Q: A lone tryptophan sits among the helices of this site on a YARHG domain-containing protein from Sphingobacteriaceae. The binder is a nanobody, numbered sequentially rather than by an antibody scheme.

Target: MRKLILLILMLCGFTTFAQKKTKDLNYYYYSAKQDPSFVAYLKAKKEFDDKKTDFRLPKSEEAVREIEQNRDKIMRNEKTYAEFLSKHGMKNAGEYSSLWFGQLTALKSFLKKNPEFSSLSAKERQDIIDKWYFSGEFK

Starting binder: EVQLVESGGGLVQPGGSLTLSCAASGFTLSLYDMAWYRQAPGKKRELVAFIRKSGTTRYMDSVKGRFTISRDNAKNSVYLQMNSLRAEDTAVYYCAAELVYLGFLSWGQGTLVTVSS

Modelled complex:
């Protein structure tokens, strides 16, 4: 349905070009609502958000400085992130890292399947996510 | 150490108002999204209000129109103005920072708000 709708719009003379800046955010909000991969992302995000409050995070300025200076290395994957967290005293660091990367992986999968959302700004994408996530329709 | 210190809680009658404050130290508040959570006895901690570093705010439906989250980056502080308070708003309120590079929240010790006639 969505792909066919986009194809039909592209076949009309006024829709043969990229439509990023001519569509309002309601179009993207409604399109995301219909996509199972977006719903999967919101579920993974909710699971992370619900469970992250059960963890006691490192508060040392050293830990913050270390990850800020070495982000790519530390956050390469679940294992490297869990090792960093455990090094700085987090209990159950593997579970925390798995939840964090779970929602990140789901978001990446949605964006890969829906490249039209890559033409939105980071703020516009975040606003669409927030509207759905906080709307009361999502649990 | 990285700290968030909540203050401003107390006993208030239904329909009353309180302003909660959160003072941050050990990090630059303007770099982070900030939130208020609350926890009533026997319940899980729940999000109340959220303010992004951009200034965009979001509220849970039950507090929308009654509560206002704000930030003062120059004072390294976040506030929650609570108006038209109800008995169901009774909880310990927690300030939280989302540390972008760490992908997780840091919590204060909480401040108790009791709404009772």
């Amino acid at each position: 349905m969505r792909k066919l709708i986009l194809l039909i719009l592209m076949l009309c003379g006024f829709t043969t070009f990229a439509q990023k800046k001519t569509k309002d955010l309601n179009y993207y909000y409604y399109s995301a609502k219909q996509d199972p991969s977006f719903v999967a992302y919101l579920k993974a995000k909710k699971e992370f958000d619900d469970k992250k409050t059960d963890f006691r995070l490192p508060k040392s300025e050293e830990a913050v400085r270390e990850i800020e200076q070495n982000r790519d290395k530390i956050m390469r994957n679940e294992k490297t992130y869990a090792e960093f967290l455990s090094k700085h005293g987090m209990k159950n660091a593997g579970e925390y890292s798995s939840l964090w990367f779970g929602q990140l992986t789901a978001l990446k999968s949605f964006l890969k399947k829906n490249p039209e959302f890559s033409s939105l700004s980071a703020k516009e994408r975040q606003d669409i996510i927030d509207k759905w996530y906080f709307s009361g329709e999502f649990k | 150490e990285v700290q968030l210190v909540e203050s401003g809680g107390g006993l208030v009658q239904p329909g009353g108002s309180l302003t909660l404050s959160c003072a941050a130290s050990g990090f630059t508040l303007s770099l982070y999204d900030m939130a208020w959570y609350r926890q009533a006895p026997g319940k899980k901690r729940e999000l109340v209000a959220f303010i992004r570093k951009s200034g965009t705010t979001r509220y849970m439906d039950s507090v929308k129109g009654r509560f206002t989250i704000s930030r003062d980056n120059a004072k390294n502080s976040v506030y929650l103005q609570m108006n038209s308070l109800r008995a169901e708003d009774t909880a310990v309120y927690y300030c939280a920072a989302e540390l972008v590079y760490l992908g997780f929240l840091s919590w204060g010790q909480g401040t108790l708000v009791t709404v009772s006639s």

How do they meet?

A: The structures and the effects of each substitution come from computation, not measurement. The binder's CDR3 loop lies against target residues including Leu57, Ile67 and Tyr81, while CDR2 reaches the target's Asp130 and Phe134. Each trial alters the best binder so far, called the reference.

Q: Is binding increased, decreased or unchanged with arginine in place of Phe104 and asparagine in place of Leu105?

A: Greatly decreased, by prediction. Phe104 rests on target Leu57 and Pro58, and Leu105 on target Lys52, but the variant has no reliable pose. Losing nonpolar packing is a plausible cause, though neither substitution is isolated. Both are dropped.

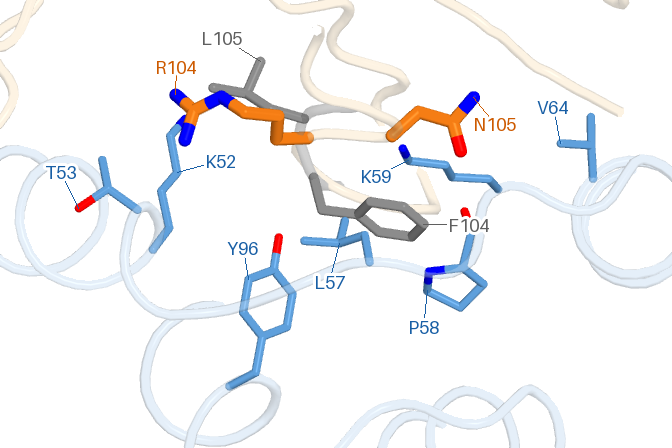
Arginine in place of Phe104 and asparagine in place of Leu105 near target Lys52, Leu57 and Pro58, with old side chains gray, new ones orange and target residues blue. Dashes in these pictures mark polar contacts in a single prediction; the text goes by what most predictions agree on, which may be fewer bonds.

Q: Does arginine in place of Tyr32 weaken or strengthen binding?

A: Neither; predicted binding is about steady, and the reference stands. In CDR1, a hydrogen bond to target Glu68 becomes a salt bridge. Elsewhere, CDR3 gains packing while the framework loses contacts, which may even out.

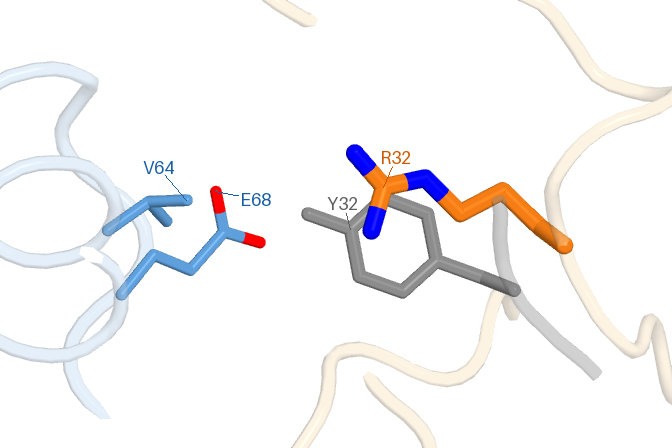
Arginine in place of Tyr32, with target Val64 and Glu68.

Q: With valine in place of Arg58 and arginine in place of Tyr101, does the binder lose or gain affinity?

A: It gains predicted affinity and becomes the reference. In CDR2, Val58 keeps touching target Phe134 but gives up Asp130. In CDR3, Arg101 finds no stable partner, whereas tyrosine lies against target Glu68 and Arg71. These contacts don't explain the gain, and neither substitution can take sole credit.

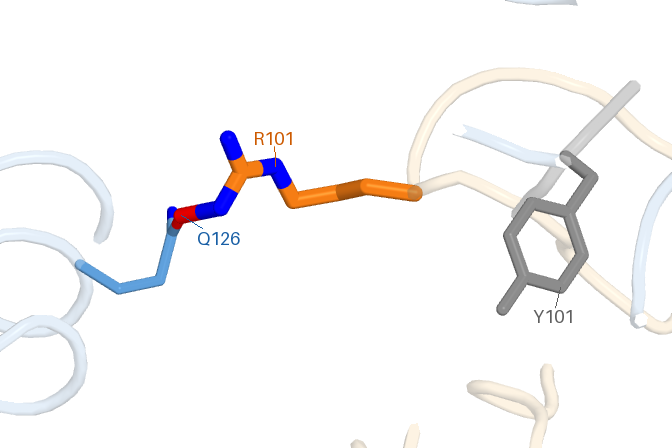
Arginine in place of Tyr101, with target Gln126 and the old binder overlaid on the new pose.

Q: How would you classify the effect of lysine in place of Arg52?

A: Modelled binding decreases, so arginine stays. Both form a salt bridge from CDR2 to target Asp130, but lysine loses the packing against target Gln126, and the pose moves. Arginine's broad, flat tip may supply more than charge.

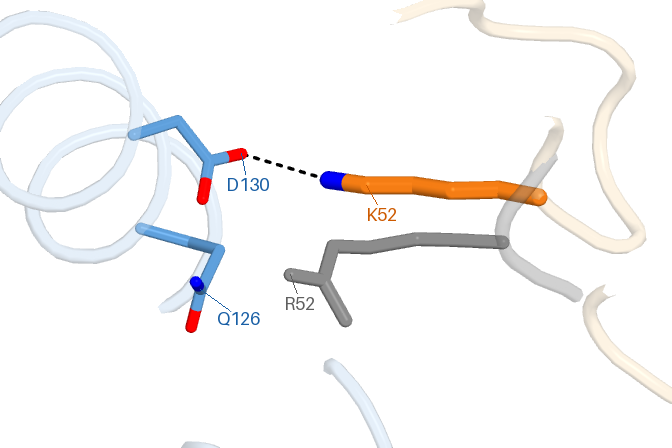
Lysine in place of Arg52, with target Gln126 and Asp130.

Q: Does tyrosine in place of Leu102 weaken or strengthen binding?

A: It strengthens predicted binding and is kept. In the reference, this CDR3 leucine makes a backbone hydrogen bond to target Tyr96. Tyrosine's backbone bonds to target Tyr81 instead, and the residue settles against Ile67, Glu68 and Arg71 on a target helix. Its ring probably covers that surface better, including the carbon stems of the charged side chains.

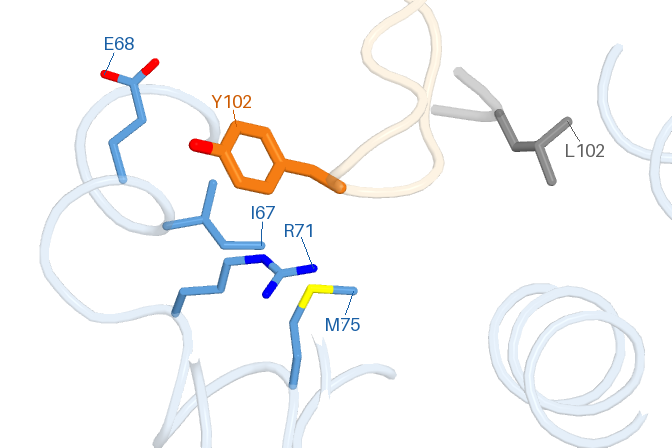
Tyrosine in place of Leu102, with target Ile67, Glu68 and Arg71 and the old binder overlaid on the new pose.

Q: Is affinity lost or gained with leucine in place of Phe104?

A: Gained, as computed, making this the reference. Phenylalanine touches target Leu57, Ala63, Val64 and Ile67, while leucine keeps only Leu57 and Val64. A smaller nonpolar side chain may fit this patch more comfortably, though the contacts alone don't show why.

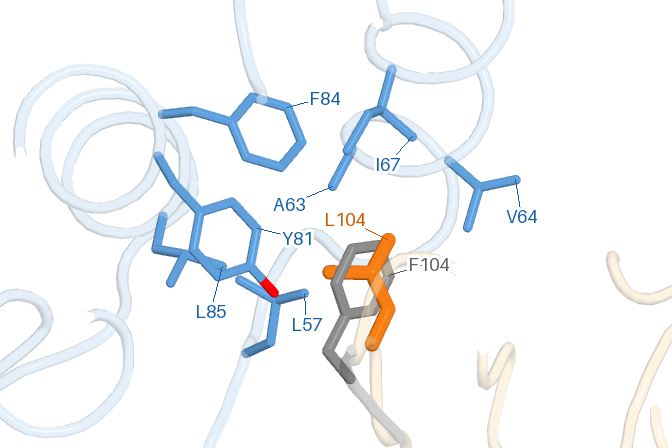
Leucine in place of Phe104, with target Leu57, Ala63, Val64 and Ile67.

Q: Is binding increased, decreased or unchanged with histidine in place of Leu104?

A: Sharply decreased in the prediction, so leucine stays. Histidine leaves target Leu57 and Val64 for target Lys52, and the binder shifts, with its Leu99 also losing Val64. A polar ring seems poorly suited to this greasy patch.

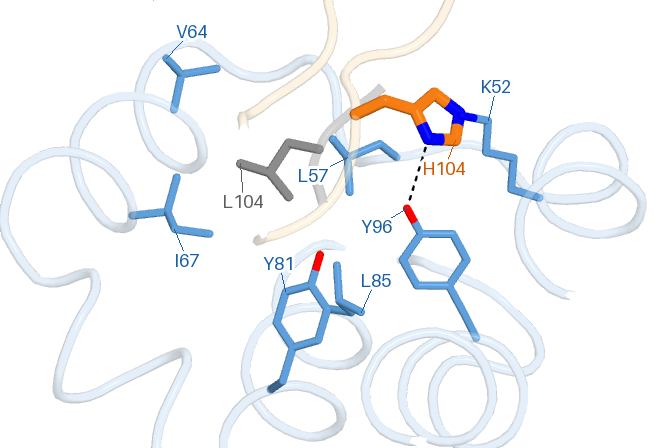
Histidine in place of Leu104, with target Lys52, Leu57 and Val64.

Q: Does valine in place of Gly103 weaken or strengthen binding?

A: It greatly weakens modelled binding and is dropped. Glycine's backbone hydrogen-bonds to target Tyr96. Valine loses that bond, only grazing target Tyr81, Tyr96 and Trp100, and the pose changes. Having no side chain probably lets CDR3 approach these rings closely.

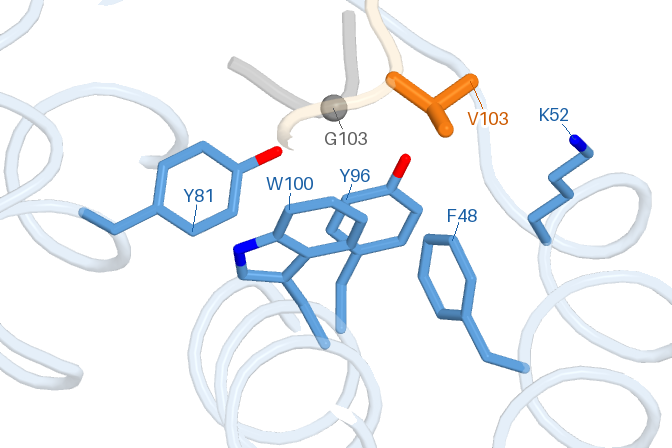
Valine in place of Gly103, with target Tyr81, Tyr96 and Trp100.

Q: Does the variant with methionine in place of Glu98 lose or gain affinity?

A: It loses a great deal of predicted affinity, so glutamate remains. This CDR3 residue forms a salt bridge with target Lys52, which uncharged methionine scarcely reaches. The charge pair appears important.

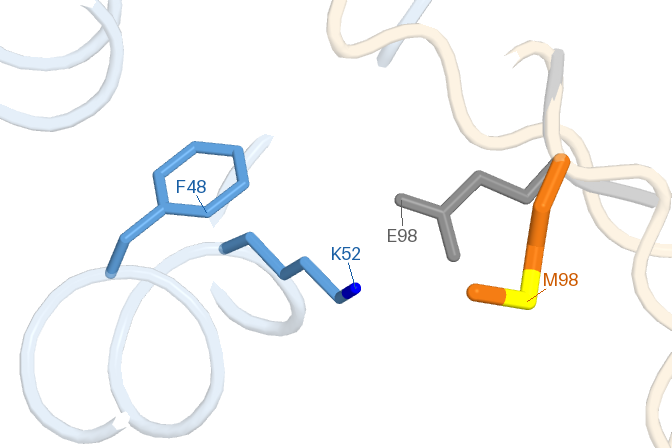
Methionine in place of Glu98, with target Phe48 and Lys52.

Q: How would you classify phenylalanine in place of both Tyr102 and Gly103?

A: Computed binding is greatly decreased, and the reference holds. Residue 102 leaves target Ile67, Glu68, Arg71 and Met75 and merely brushes Phe48 and Trp100. Residue 103 now leans on target Met75 and Tyr81, and both positions lose their backbone hydrogen bonds. Replacing glycine could be enough, so this says little about tyrosine's hydroxyl.

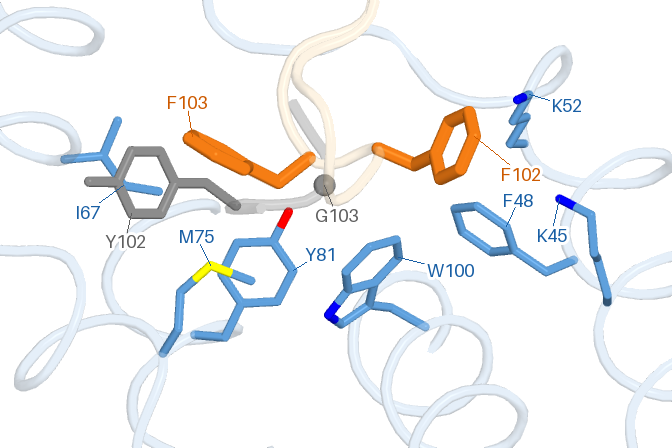
Phenylalanine in place of Tyr102 and Gly103, with target Phe48, Met75, Tyr81 and Trp100 and the old binder overlaid on the new pose.

Q: Do glutamate in place of Arg101 and leucine in place of Gly103 weaken or strengthen binding?

A: They severely weaken predicted binding, and neither is kept. Arg101 sits near the like-charged target Arg71 in the reference, and glutamate makes a salt bridge there. Leu103, however, loses the backbone bond to target Tyr96 and hardly meets the target. Losing glycine plausibly outweighs any benefit from the charge pair.

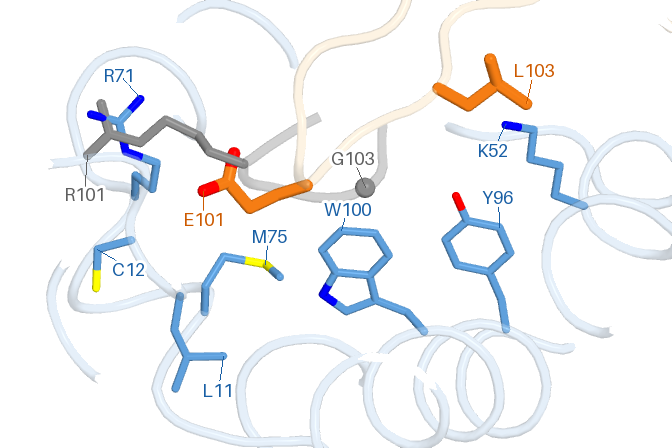
Glutamate in place of Arg101 and leucine in place of Gly103, with target Arg71 and Tyr96 and the old binder overlaid on the new pose.

Q: Is affinity lost or gained with tryptophan in place of Tyr102?

A: Lost, by prediction, so tyrosine stays. Tryptophan retains target Ile67, Arg71 and Met75 and the backbone bond to Tyr81, but not Glu68. Binder Phe50 also comes off target Phe134. The larger ring may fit the helix less well.

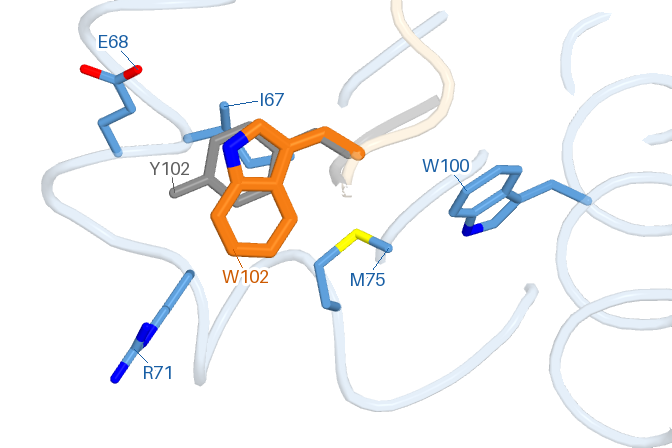
Tryptophan in place of Tyr102, with target Ile67, Glu68, Arg71 and Met75.

Q: Is binding increased, decreased or unchanged with aspartate in place of Glu98 and isoleucine in place of Tyr102?

A: Greatly decreased, as modelled, and both are discarded. Aspartate keeps the charge but loses the salt bridge to target Lys52, perhaps because it is shorter. Isoleucine gives up target Glu68 and Arg71 and picks up Val64. Their shares of the loss can't be separated.

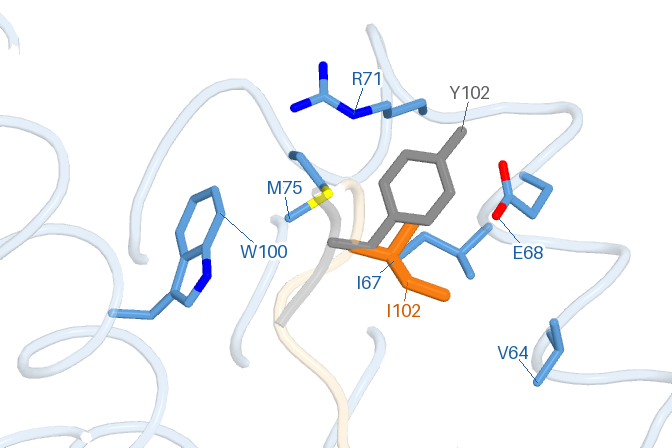
Isoleucine in place of Tyr102, with target Val64, Ile67, Glu68 and Arg71.

Q: Do phenylalanine in place of Tyr32 and tyrosine in place of Leu104 weaken or strengthen binding?

A: They weaken expected binding by a wide margin, leaving the reference unchanged. Phe32 rests on target Val64, which Tyr32 only skims, and Tyr104 keeps leucine's target partners, Leu57 and Val64. Binder Ser106 loses its hydrogen bond to target Ser60. Bulk at 104 may contribute, but the contacts don't account for so large a fall.

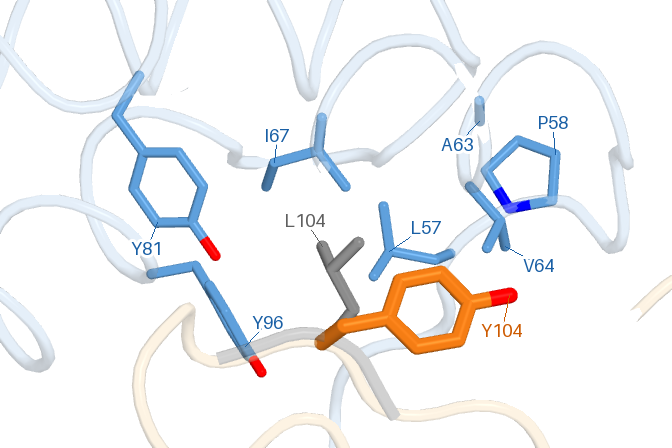
Tyrosine in place of Leu104, with target Leu57 and Val64.

Q: With asparagine in place of Val58 and leucine in place of Tyr102, does the binder lose or gain affinity?

A: It loses heavily in predicted affinity, and neither carries forward. Asn58 keeps target Phe134 and adds a hydrogen bond to Asp130. Leu102 loses target Glu68, Arg71 and Met75, and its backbone bond moves from Tyr81 to Tyr96, which binder Gly103 releases as the pose changes. That fits the earlier preference for tyrosine, though asparagine may contribute.

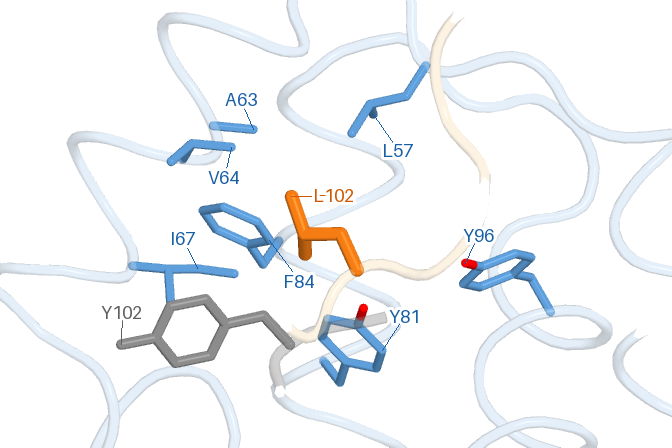
Leucine in place of Tyr102, with target Ile67, Tyr81 and Tyr96.

Q: How would you classify glutamine in place of Arg52?

A: Predicted binding is greatly decreased, so arginine is retained. Glutamine makes only glancing contact with target Gln126 and Asp130, losing both packing and salt bridge. Lysine keeps the bridge and costs less, suggesting that charge and shape both matter.

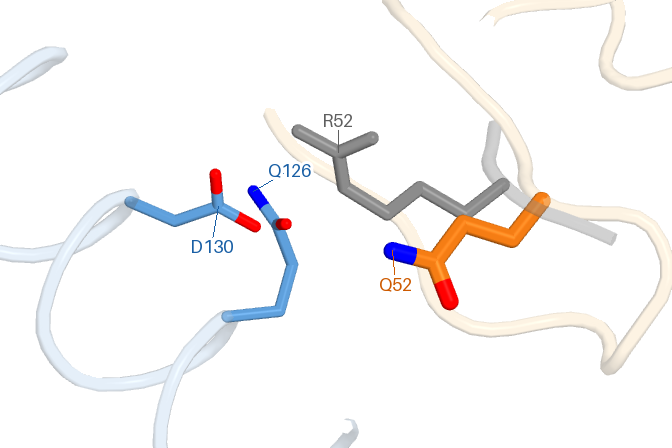
Glutamine in place of Arg52, with target Gln126 and Asp130.

Q: Which design is best overall?

A: The one carrying Val58, Arg101, Tyr102 and Leu104, which is predicted to bind far better than the start, with a confidently modelled interface.

Its sequence: EVQLVESGGGLVQPGGSLTLSCAASGFTLSLYDMAWYRQAPGKKRELVAFIRKSGTTVYMDSVKGRFTISRDNAKNSVYLQMNSLRAEDTAVYYCAAELVRYGLLSWGQGTLVTVSS

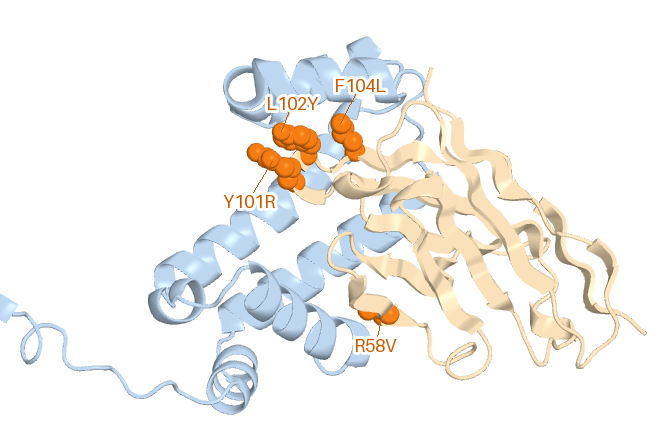
The whole final complex, with the target pale blue, the binder pale orange and side chains that differ from the start as orange spheres.

Q: What does this target want from a binder?

A: In CDR3, the predictions favor glutamate at 98 to reach target Lys52, tyrosine at 102 to cover the target helix from Ile67 to Met75, glycine at 103 for the backbone bond to target Tyr96, and a compact nonpolar leucine at 104 against target Leu57 and Val64. In CDR2, they favor arginine at 52 against target Gln126 and Asp130. Binder Val58 and Arg101 are supported only as a pair.

They argue against adding a side chain at 103, putting polar or bulky residues at 104, enlarging the ring at 102, or removing the charge at binder position 52 or 98. A new salt bridge or hydrogen bond elsewhere is not expected to make up for disturbing these contacts.